# Mutating an antibody Fv against Gp65

The target was Gp65 from Burkholderiaceae, possibly a single domain of it: MSEIACIELSSVPAPLVSCAARRVDGKSGDRVIAFNGCPVVGREVDGGEIEFSFPRTIEIRESLIDWMLYWGIPFRVMP

The starting binder was an antibody Fv: VH: QVQLVQSGAEVKKPGASVKVSCKAFGYTSTGISWHWVRQAPGQGLEWVGWILPNEDFANYAQKFQGRVTMTRDTSISTAYMELSRLRSDDTAVYYCARPLSFRTFEYIWGQGTMVTVSS VL: DIQMTQSPSSVSASVGDRVTIACRASESILNQLNWYQQRPGKAPQLLIYAASNLASGVPSRFSGSGSGTDFTLTINSLQPEDFATYYCQQILSSHYTFGGGTKLEIK

This is the structural model for those sequences.
């Protein structure tokens, strides 16, 4: 599996959070969240964090990073 | 130069389904979302939904939930919108639209596809 | 859903006039607002993105301003080709919504 980008939900601007599309993934049972302008869905995890599986495609990975940087969202990378 | 080209006009009877296509040219990025918007004759613009190109994730306006399905084929840079159980008030021009890149909110639009639903 | 309210619904003006169109969001959308021009029988065309940025090829007589909930499109020195319908659109929410439109008519 690729690396994980992890963010605190509290660091996402409130309008992005309130208007995000949310649902439960039918296969895994995970709570997933899709933000405006973000190219990948995140997985909501315990402790108020969102995990993104870092895309292997360079252009999509750059898009995710640019989205986090544009909105001033700190992230950490996990194996 | 970036361009979106849509399939041709459709005439359908109530209860049928329609599938509209939108092909993208000139994009260098694969992470760009696809949006669908419609406009009934003489009316304003109405957002229908959007789909992510690299994940099986679509988000539909509540009004269309259960009747619309959005898909894509990334190998031919094409997105599709299928609307089922058509009724006369679904008569509209259906547009696809996409951001120019993942770093901008500048949207470009297809030419539109007229869908006419009549008995 | 975030509601977008445009005013006025129509405006009658003469060539050379300055026209101002307002758009209000039911909750803050930061600067995430686009303005479109639509001529009869044509697809909408982007004028302004992210509240104040002029889209490529759009004349400098168009400008946008605002943030949060209140936004304005201004057309300085109205030209004959500017008679069209104008729409705002919020692009923050996952349920992208449009204002009801403002029809700009020649006086």
């Amino acid at each position: 599996m690729s690396e994980i980008a992890c963010i605190e939900l509290s660091s996402v601007p409130a309008p992005l959070v309130s208007c995000a599309a949310r649902r439960v993934d039918g296969k895994s049972g995970d709570r997933v969240i899709a933000f405006n302008g973000c190219p990948v869905v995140g997985r909501e995890v315990d402790g108020g964090e969102i995990e993104f599986s870092f895309p292997r495609t360079i252009e999509i990975r750059e898009s995710l990073i640019d989205w986090m940087l544009y909105w001033g969202i700190p992230f950490r990378v996990m194996p | 130069q970036v361009q979106l080209v849509q399939s041709g006009a459709e005439v359908k009877k109530p209860g049928a389904s329609v599938k509209v296509s939108c092909k993208a040219f000139g994009y260098t990025s694969t992470g760009i979302s696809w949006h669908w918007v419609r406009q009934a004759p003489g009316q304003g613009l109405e957002w229908v939904g959007w789909i992510l190109p690299n994940e099986d994730f679509a988000n539909y306006a509540q009004k269309f939930q259960g009747r619309v399905t959005m898909t894509r084929d990334t190998s031919i840079s094409t997105a599709y919108m299928e609307l089922s159980r058509l009724r006369s008030d679904d008569t509209a021009v259906y547009y696809c639209a996409r951001p120019l890149s993942f770093r901008t909110f500048e949207y470009i639009w297809g030419q539109g596809t007229m869908v006419t639903v009549s008995s | 859903d975030i509601q977008m309210t445009q005013s006025p619904s129509s405006v009658s003006a003469s060539v050379g006039d300055r026209v101002t169109i307002a758009c209000r969001a039911s909750e803050s959308i930061l600067n995430q607002l686009n303005w479109y021009q639509q001529r009869p029988g044509k697809a909408p065309q982007l004028l302004i993105y992210a509240a104040s940025n002029l889209a490529s090829g759009v004349p400098s007589r168009f400008s946008g301003s605002g943030s949060g909930t209140d936004f304005t499109l201004t057309i300085n020195s109205l030209q004959p080709e500017d008679f069209a319908t104008y729409y705002c659109q919020q692009i923050l929410s996952s349920h992208y919504t449009f204002g009801g439109g403002t029809k700009l008519e020649i006086k």

All structures and binding outcomes described here were predicted by computation, and none came from an assay. Numbering is sequential along each chain, without an antibody numbering scheme. Binder residues are labelled heavy or light, and unlabelled residues belong to the target.

At the start, CDR-H2 covered a largely nonpolar patch of strand and loop formed by A21, V32, A34 and P39 to V41, with R23 and I60 also in reach. CDR-H3 met the helical residues S63 and D66, where heavy R103 formed a salt bridge with D66. CDR-L3 hydrogen-bonded to C19 and N36, and CDR-L1 rested against W71. Each design was made from the best so far, called the working design.

## Design 1: heavy F102L and light N31L

Relative to the starting design, heavy F102L with light N31L made the predicted interaction weaker. Heavy F102 had lain against S63 and D66, whereas light N31 had no consistent partner. Leucine may have covered the helix less well than the flat ring, but the variant could not be placed reliably, and neither mutation was kept.

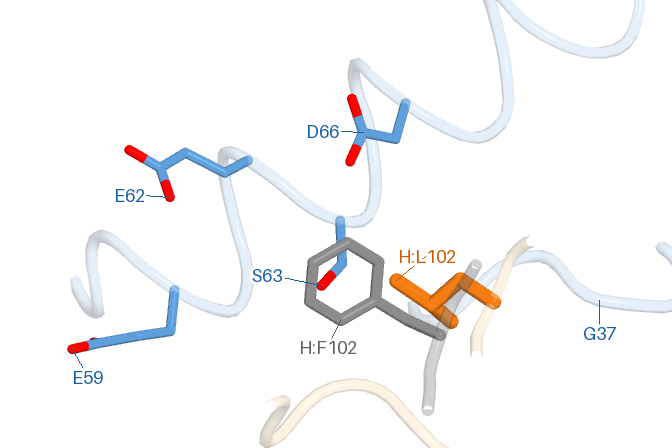
Heavy F102L near target S63 and D66, with the old side chain in gray, the new one in orange and target residues in blue. The close-ups each come from a single predicted structure, whose polar contacts are dashed; the description keeps to bonds found in a majority of the models.

## Design 2: heavy E55L and F102L

Given heavy E55L and F102L, binding was expected to diminish. Heavy E55 had touched V40 and V41 and hydrogen-bonded to the V41 backbone, a bond that a leucine side chain cannot make. The modelled placement was uncertain, and this possible cost could not be separated from that of losing the ring. Both mutations were dropped.

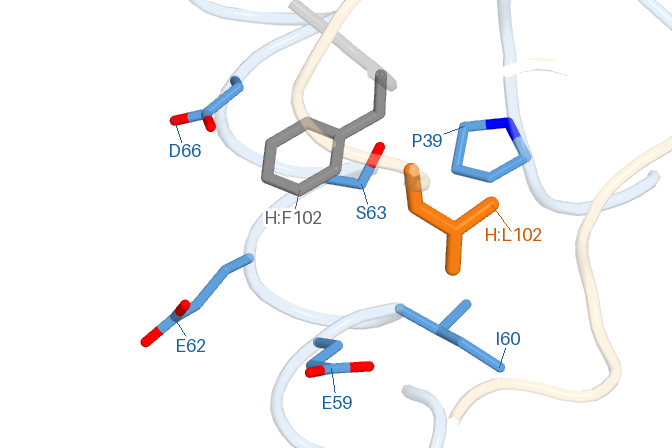
Heavy F102L with target I60, S63 and D66.

## Design 3: heavy E55Y and A58D

With heavy E55Y and A58D in place, the Fv was predicted to bind about as before. Heavy Y55 still lay on V40 and V41 but lacked the hydrogen bond. Heavy D58 kept the bond to R23, which used the binder's backbone. Elsewhere, heavy F102 traded D66 for P39 and I60, and heavy N54 left I60. Gains and losses may have cancelled, and the working design stood.

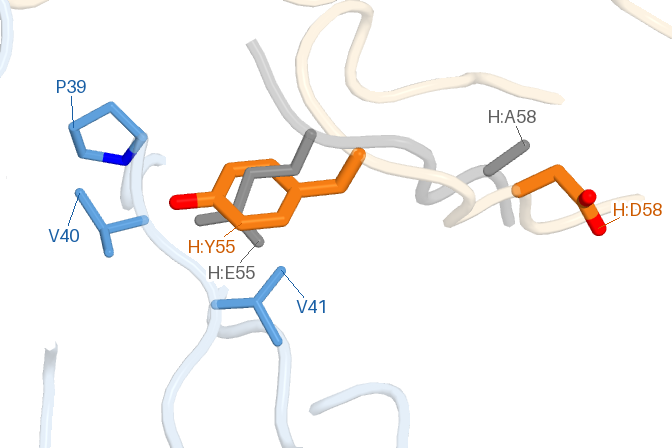
Heavy E55Y and A58D with target P39, V40 and V41.

## Design 4: heavy E55M, A58W and F102R

Compared with the working design, heavy E55M, A58W and F102R weakened the computed interaction. Methionine removed the carboxylate suited to the V41 backbone, and tryptophan added bulk near R23. Arginine might in principle have paired with D66, but no dependable structure emerged to show it. The set was discarded.

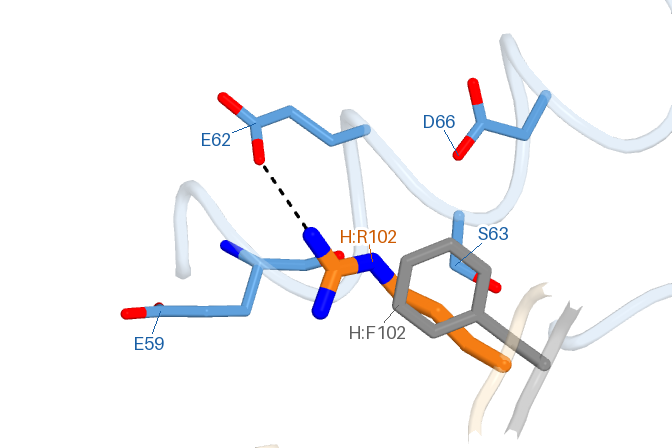
Heavy F102R near target E59, E62, S63 and D66.

## Design 5: heavy L52M and N54I

With heavy L52M and N54I, expected binding was essentially unaltered. Heavy M52 retained P39 and V40 and also reached V41, while heavy I54 touched I60 as the asparagine had. The nonpolar patch apparently accommodated both side chains without a clear benefit, and neither was carried forward.

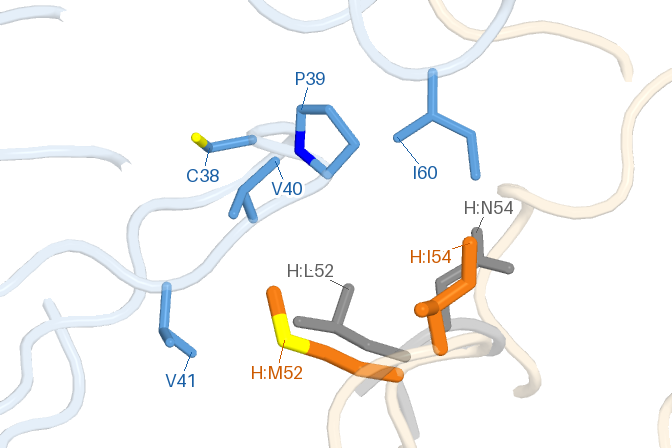
Heavy L52M and N54I with target P39, V40, V41 and I60.

## Design 6: heavy W50T, heavy F102S and light L92Y

Once heavy W50T, heavy F102S and light L92Y were introduced, the Fv was predicted to bind more loosely. Heavy W50 had only grazed A34, heavy F102 had covered S63 and D66, and light L92 had bonded to N36 through its backbone. Shrinking two aromatic residues may have cost packing, including within the Fv, although the variant's position was unresolved. The starting sequence remained the working design.

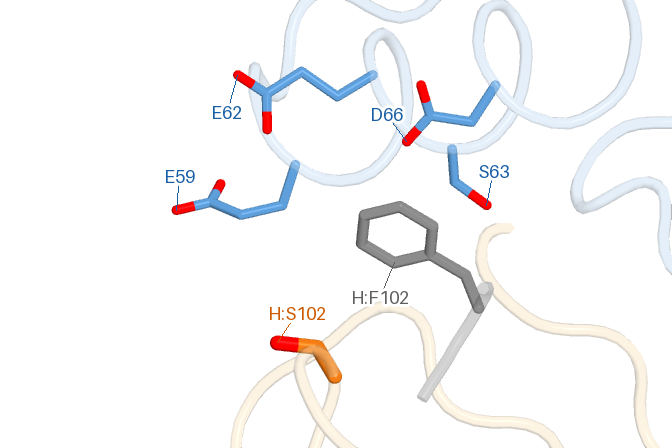
Heavy F102S, with the variant overlaid on the earlier design's pose, near target S63 and D66.

## Design 7: heavy S29T and F102I

Relative to the working design, heavy S29T and F102I made the predicted interaction stronger. Heavy I102 lay against D66 and W67 instead of S63 and D66, while heavy T29 only brushed E59 and S63. Light Q32 also gained a hydrogen bond to Y70. Isoleucine branches closer to the backbone than leucine and may have fitted this helix differently, but its contribution was not isolated. Both mutations entered the working design.

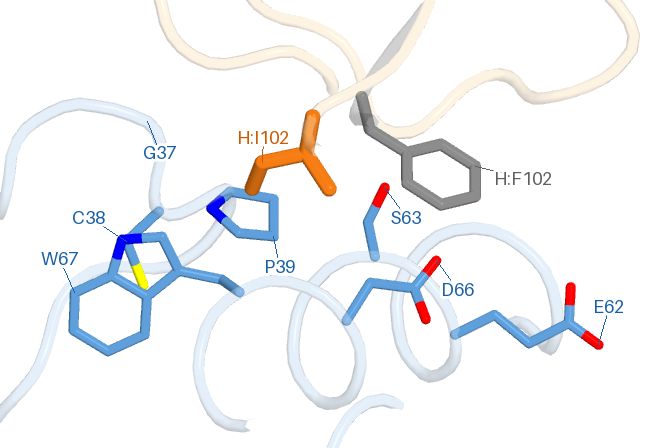
Heavy F102I with target S63, D66 and W67.

## Design 8: heavy F57D and light Q32W

Given heavy F57D and light Q32W, binding was expected to fall sharply. Heavy F57 had spread over A21, R23, A34 and V41, and light Q32 had bonded to Y70 while touching W71. No reliable complex was obtained. Plausibly, a small charged residue suited the nonpolar patch poorly, and tryptophan could not reproduce the glutamine's bond. Neither was retained.

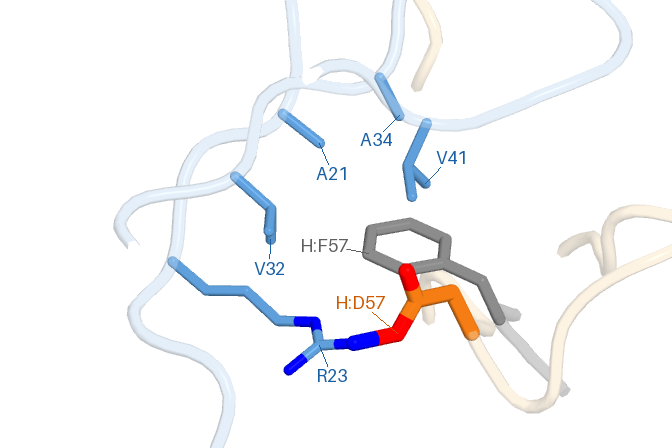
Heavy F57D with target A21, R23, V32, A34 and V41.

## Design 9: heavy F105I, light N31S and light Q32D

Carrying heavy F105I, light N31S and light Q32D, the Fv was modelled as binding more loosely. All three original residues had met Y70: heavy F105 by packing, light Q32 by a hydrogen bond and light N31 only marginally. Smaller side chains may have fallen short of it, though the docking was too uncertain to tell. The working design was unchanged.

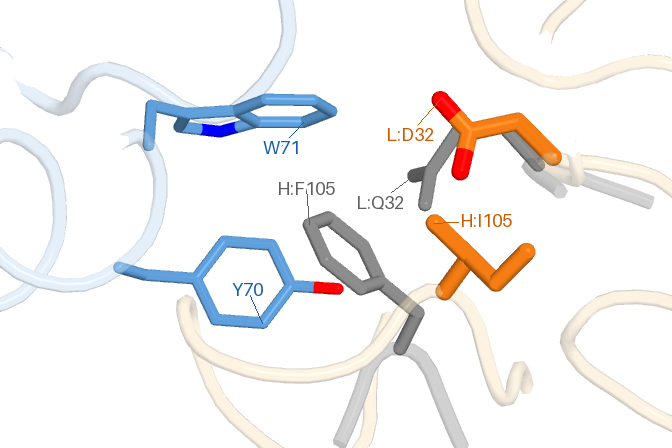
Light Q32D and heavy F105I with target Y70 and W71.

## Design 10: heavy P53S and E55K

Against the working design, heavy P53S and E55K made the computed interaction much weaker. Heavy P53 had rested on P39, and heavy E55 had bonded to the V41 backbone. Lysine reverses the charge and cannot accept a hydrogen bond with its side chain, a plausible cause in the absence of a trustworthy structure. The pair was rejected.

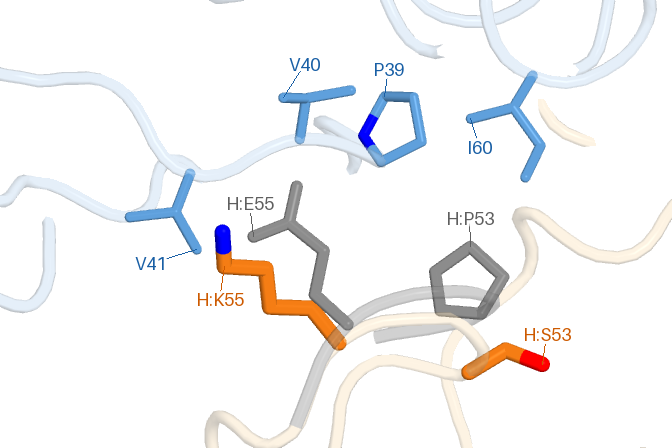
Heavy E55K and P53S with target P39, V40 and V41.

## Design 11: heavy N54M and light S94N

With heavy N54M and light S94N, binding was expected to improve. Light S94 had hydrogen-bonded only to C19, whereas light N94 bonded to the backbones of C19, A34 and N36 and also lay against N36. Asparagine reaches farther than serine, and its amide has separate donor and acceptor groups, which probably suited this exposed backbone. Heavy M54 kept the I60 contact and may also have contributed. Both were carried forward.

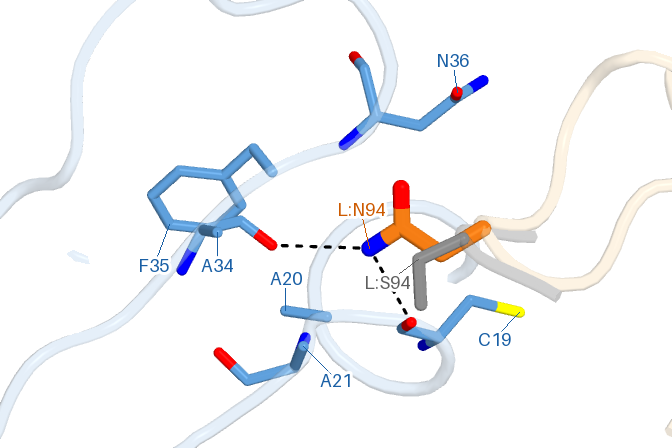
Light S94N with target C19, A34 and N36.

## Design 12: light S93Y and N94L

Once light S93Y and N94L were made, the Fv was predicted to bind far more loosely. Light Y93 kept C19 and added P15. Light L94 touched C19 and A21 but lost the asparagine's hydrogen bonds, and heavy E55 lost contact with V40. The new packing apparently could not repay the loss of polar partners for the target backbone, and both mutations were dropped.

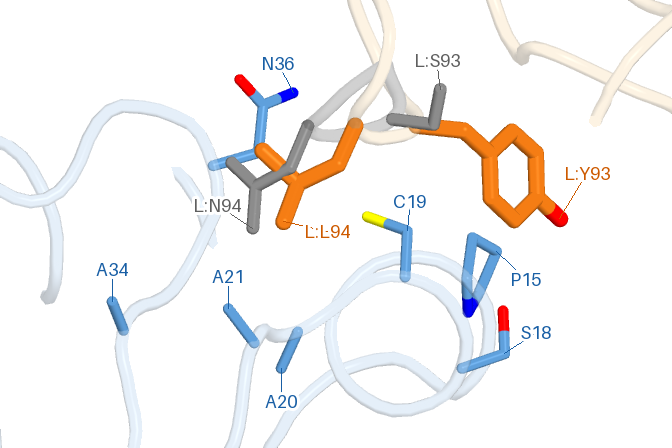
Light N94L and S93Y with target P15, C19, A21 and N36.

## Design 13: heavy E55F and F57Y

Relative to the working design, heavy E55F and F57Y greatly weakened the predicted interaction. The first removed the side chain that bonded to V41, and the second added a hydroxyl to the ring lying over A21, R23, A34 and V41. Since design 3 had tolerated an aromatic residue at heavy 55, burial of that hydroxyl was a reasonable suspect, but the variant had no well-defined pose. Neither was kept.

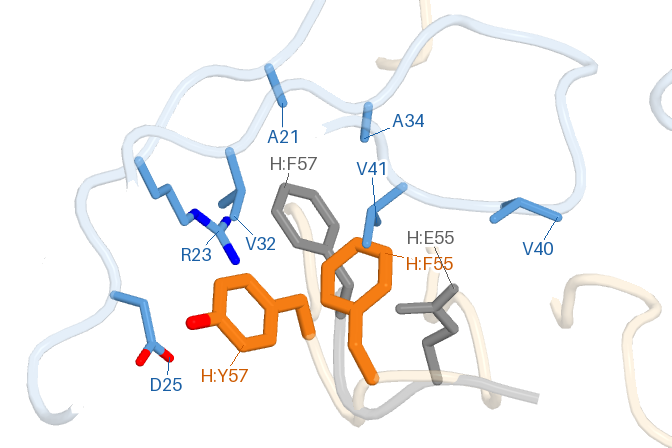
Heavy F57Y and E55F with target A21, R23, A34, V40 and V41.

## Design 14: heavy P53S, E55D and I102F

Given heavy P53S, E55D and I102F, improved binding was expected. Heavy D55 preserved the packing on V40 and V41 and the bond to the V41 backbone with a shorter side chain. Heavy S53 gave up a by now marginal contact with P39, which heavy I32 engaged instead. The restored heavy F102 met S63 and D66, where isoleucine had most recently touched only S63.

All three joined the working design. The presence of heavy P53S here suggested that lysine had been the larger problem in design 10.

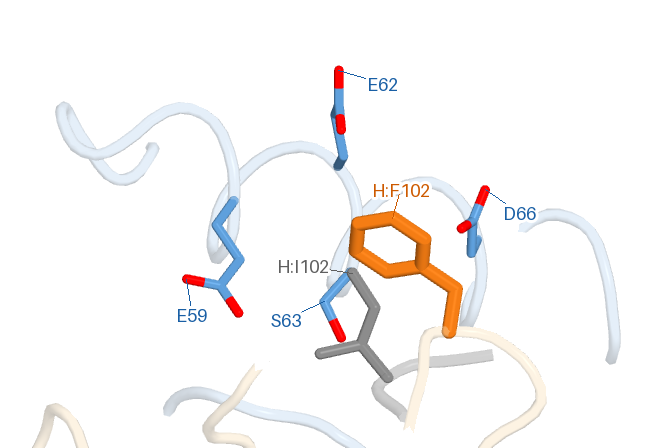
Heavy I102F with target E62, S63 and D66.

## Design 15: heavy I32Y and F57M

With heavy I32Y and F57M in place, the Fv was predicted to bind more loosely. Heavy Y32 exchanged P39 for packing and a hydrogen bond at S63, and heavy M57 gained R22 but lost V41. Although heavy D55 formed a salt bridge with R23, its bond to V41 disappeared, as did the heavy A58 bond to R23 and the heavy L52 contact with V40. The new polar contacts seemed not to offset a less well seated CDR-H2, and the pair was discarded.

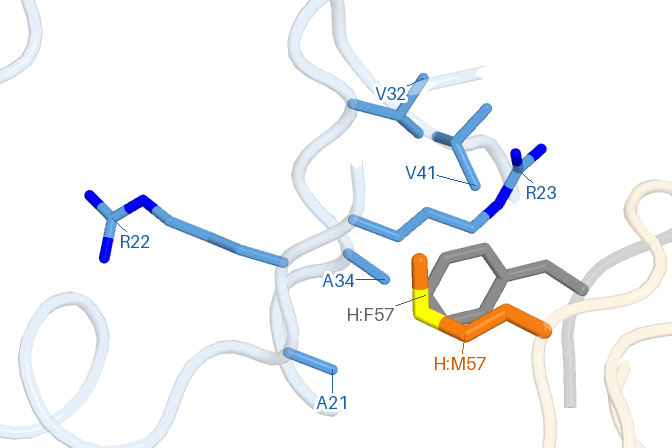
Heavy F57M with target A21, R22, R23 and V41.

## Design 16: heavy M54Y and S101R

Compared with the working design, heavy M54Y and S101R strengthened the computed interaction. Heavy M54 had touched only I60, while the broader heavy Y54 spanned V40, P55 and I60, a plausible gain in nonpolar packing. Heavy 101 had no persistent target contact before or after, though an indirect effect of arginine remained possible. Both mutations were adopted.

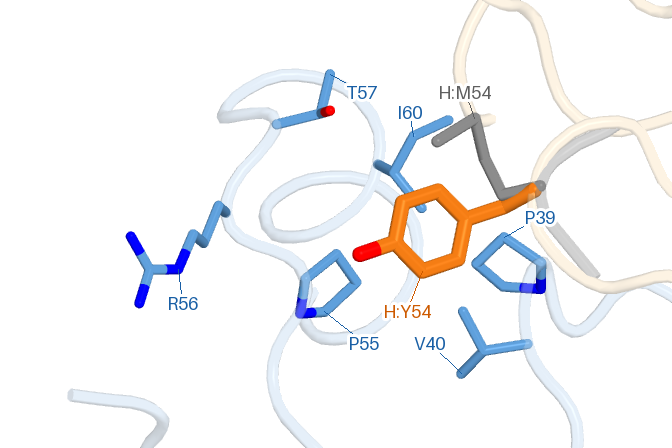
Heavy M54Y with target V40, P55 and I60.

## Design 17: heavy F102G and light I91P

Given heavy F102G and light I91P, binding was expected to be greatly diminished. Local contacts did not explain this: heavy 102 only skimmed D66 in either form, and light P91 kept the backbone bond to N36. Farther away, heavy Y54 lost V40 and P55, and heavy F57 lost V32. Glycine frees a backbone and proline restricts it, so altered loops may have shifted the whole Fv. Neither mutation was retained.

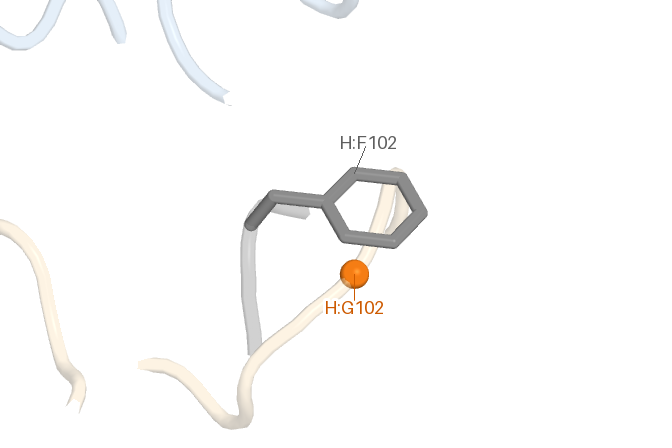
Heavy F102G, with the old binder overlaid on the new pose and no target residue close enough to draw.

## The final design

Design 16 was the best overall: VH: QVQLVQSGAEVKKPGASVKVSCKAFGYTTTGISWHWVRQAPGQGLEWVGWILSYDDFANYAQKFQGRVTMTRDTSISTAYMELSRLRSDDTAVYYCARPLRFRTFEYIWGQGTMVTVSS VL: DIQMTQSPSSVSASVGDRVTIACRASESILNQLNWYQQRPGKAPQLLIYAASNLASGVPSRFSGSGSGTDFTLTINSLQPEDFATYYCQQILSNHYTFGGGTKLEIK

It carried heavy S29T, P53S, N54Y, E55D and S101R, together with light S94N. Its interface was modelled with confidence, and its predicted binding was far better than that of the starting design.

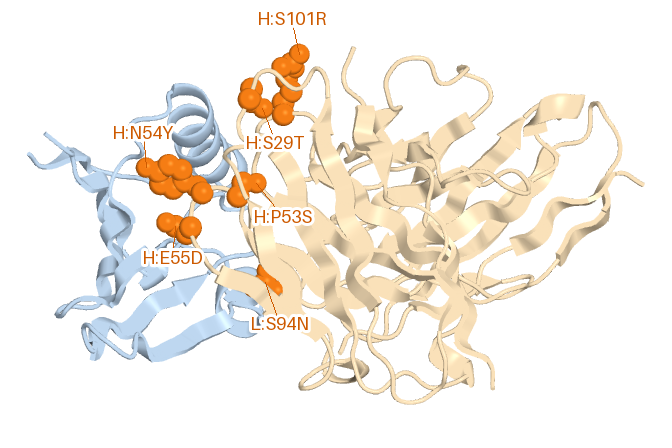
The final complex, with the target in pale blue, the binder in pale orange and side chains that differ from the start as orange spheres.

## What Gp65 wants from a binder

Because mutations always came in groups, preferences at single positions are inferences. In CDR-H2, the predictions favored phenylalanine at heavy 57 over the nonpolar strand surface, tyrosine at heavy 54 across V40, P55 and I60, and an acidic residue at heavy 55 to bond with the V41 backbone. Aliphatic heavy I32 and heavy L52 covered P39.

In CDR-L3, they favored asparagine at light 94 against the target backbone, alongside hydrogen bonds to N36 from light Y96 and the backbones of light I91 and light L92. Light Q32 and heavy F105 gave Y70 a polar partner and an aromatic one. Phenylalanine and isoleucine each appeared at heavy 102 in improved designs, whereas leucine, arginine, serine and glycine appeared only in poorer ones.

The predictions argued against replacing heavy F57 or light Q32, putting a positive charge at heavy 55, making light 94 nonpolar, or combining glycine at heavy 102 with proline at light 91. Added packing was most promising when the hydrogen bonds to the target backbone stayed intact.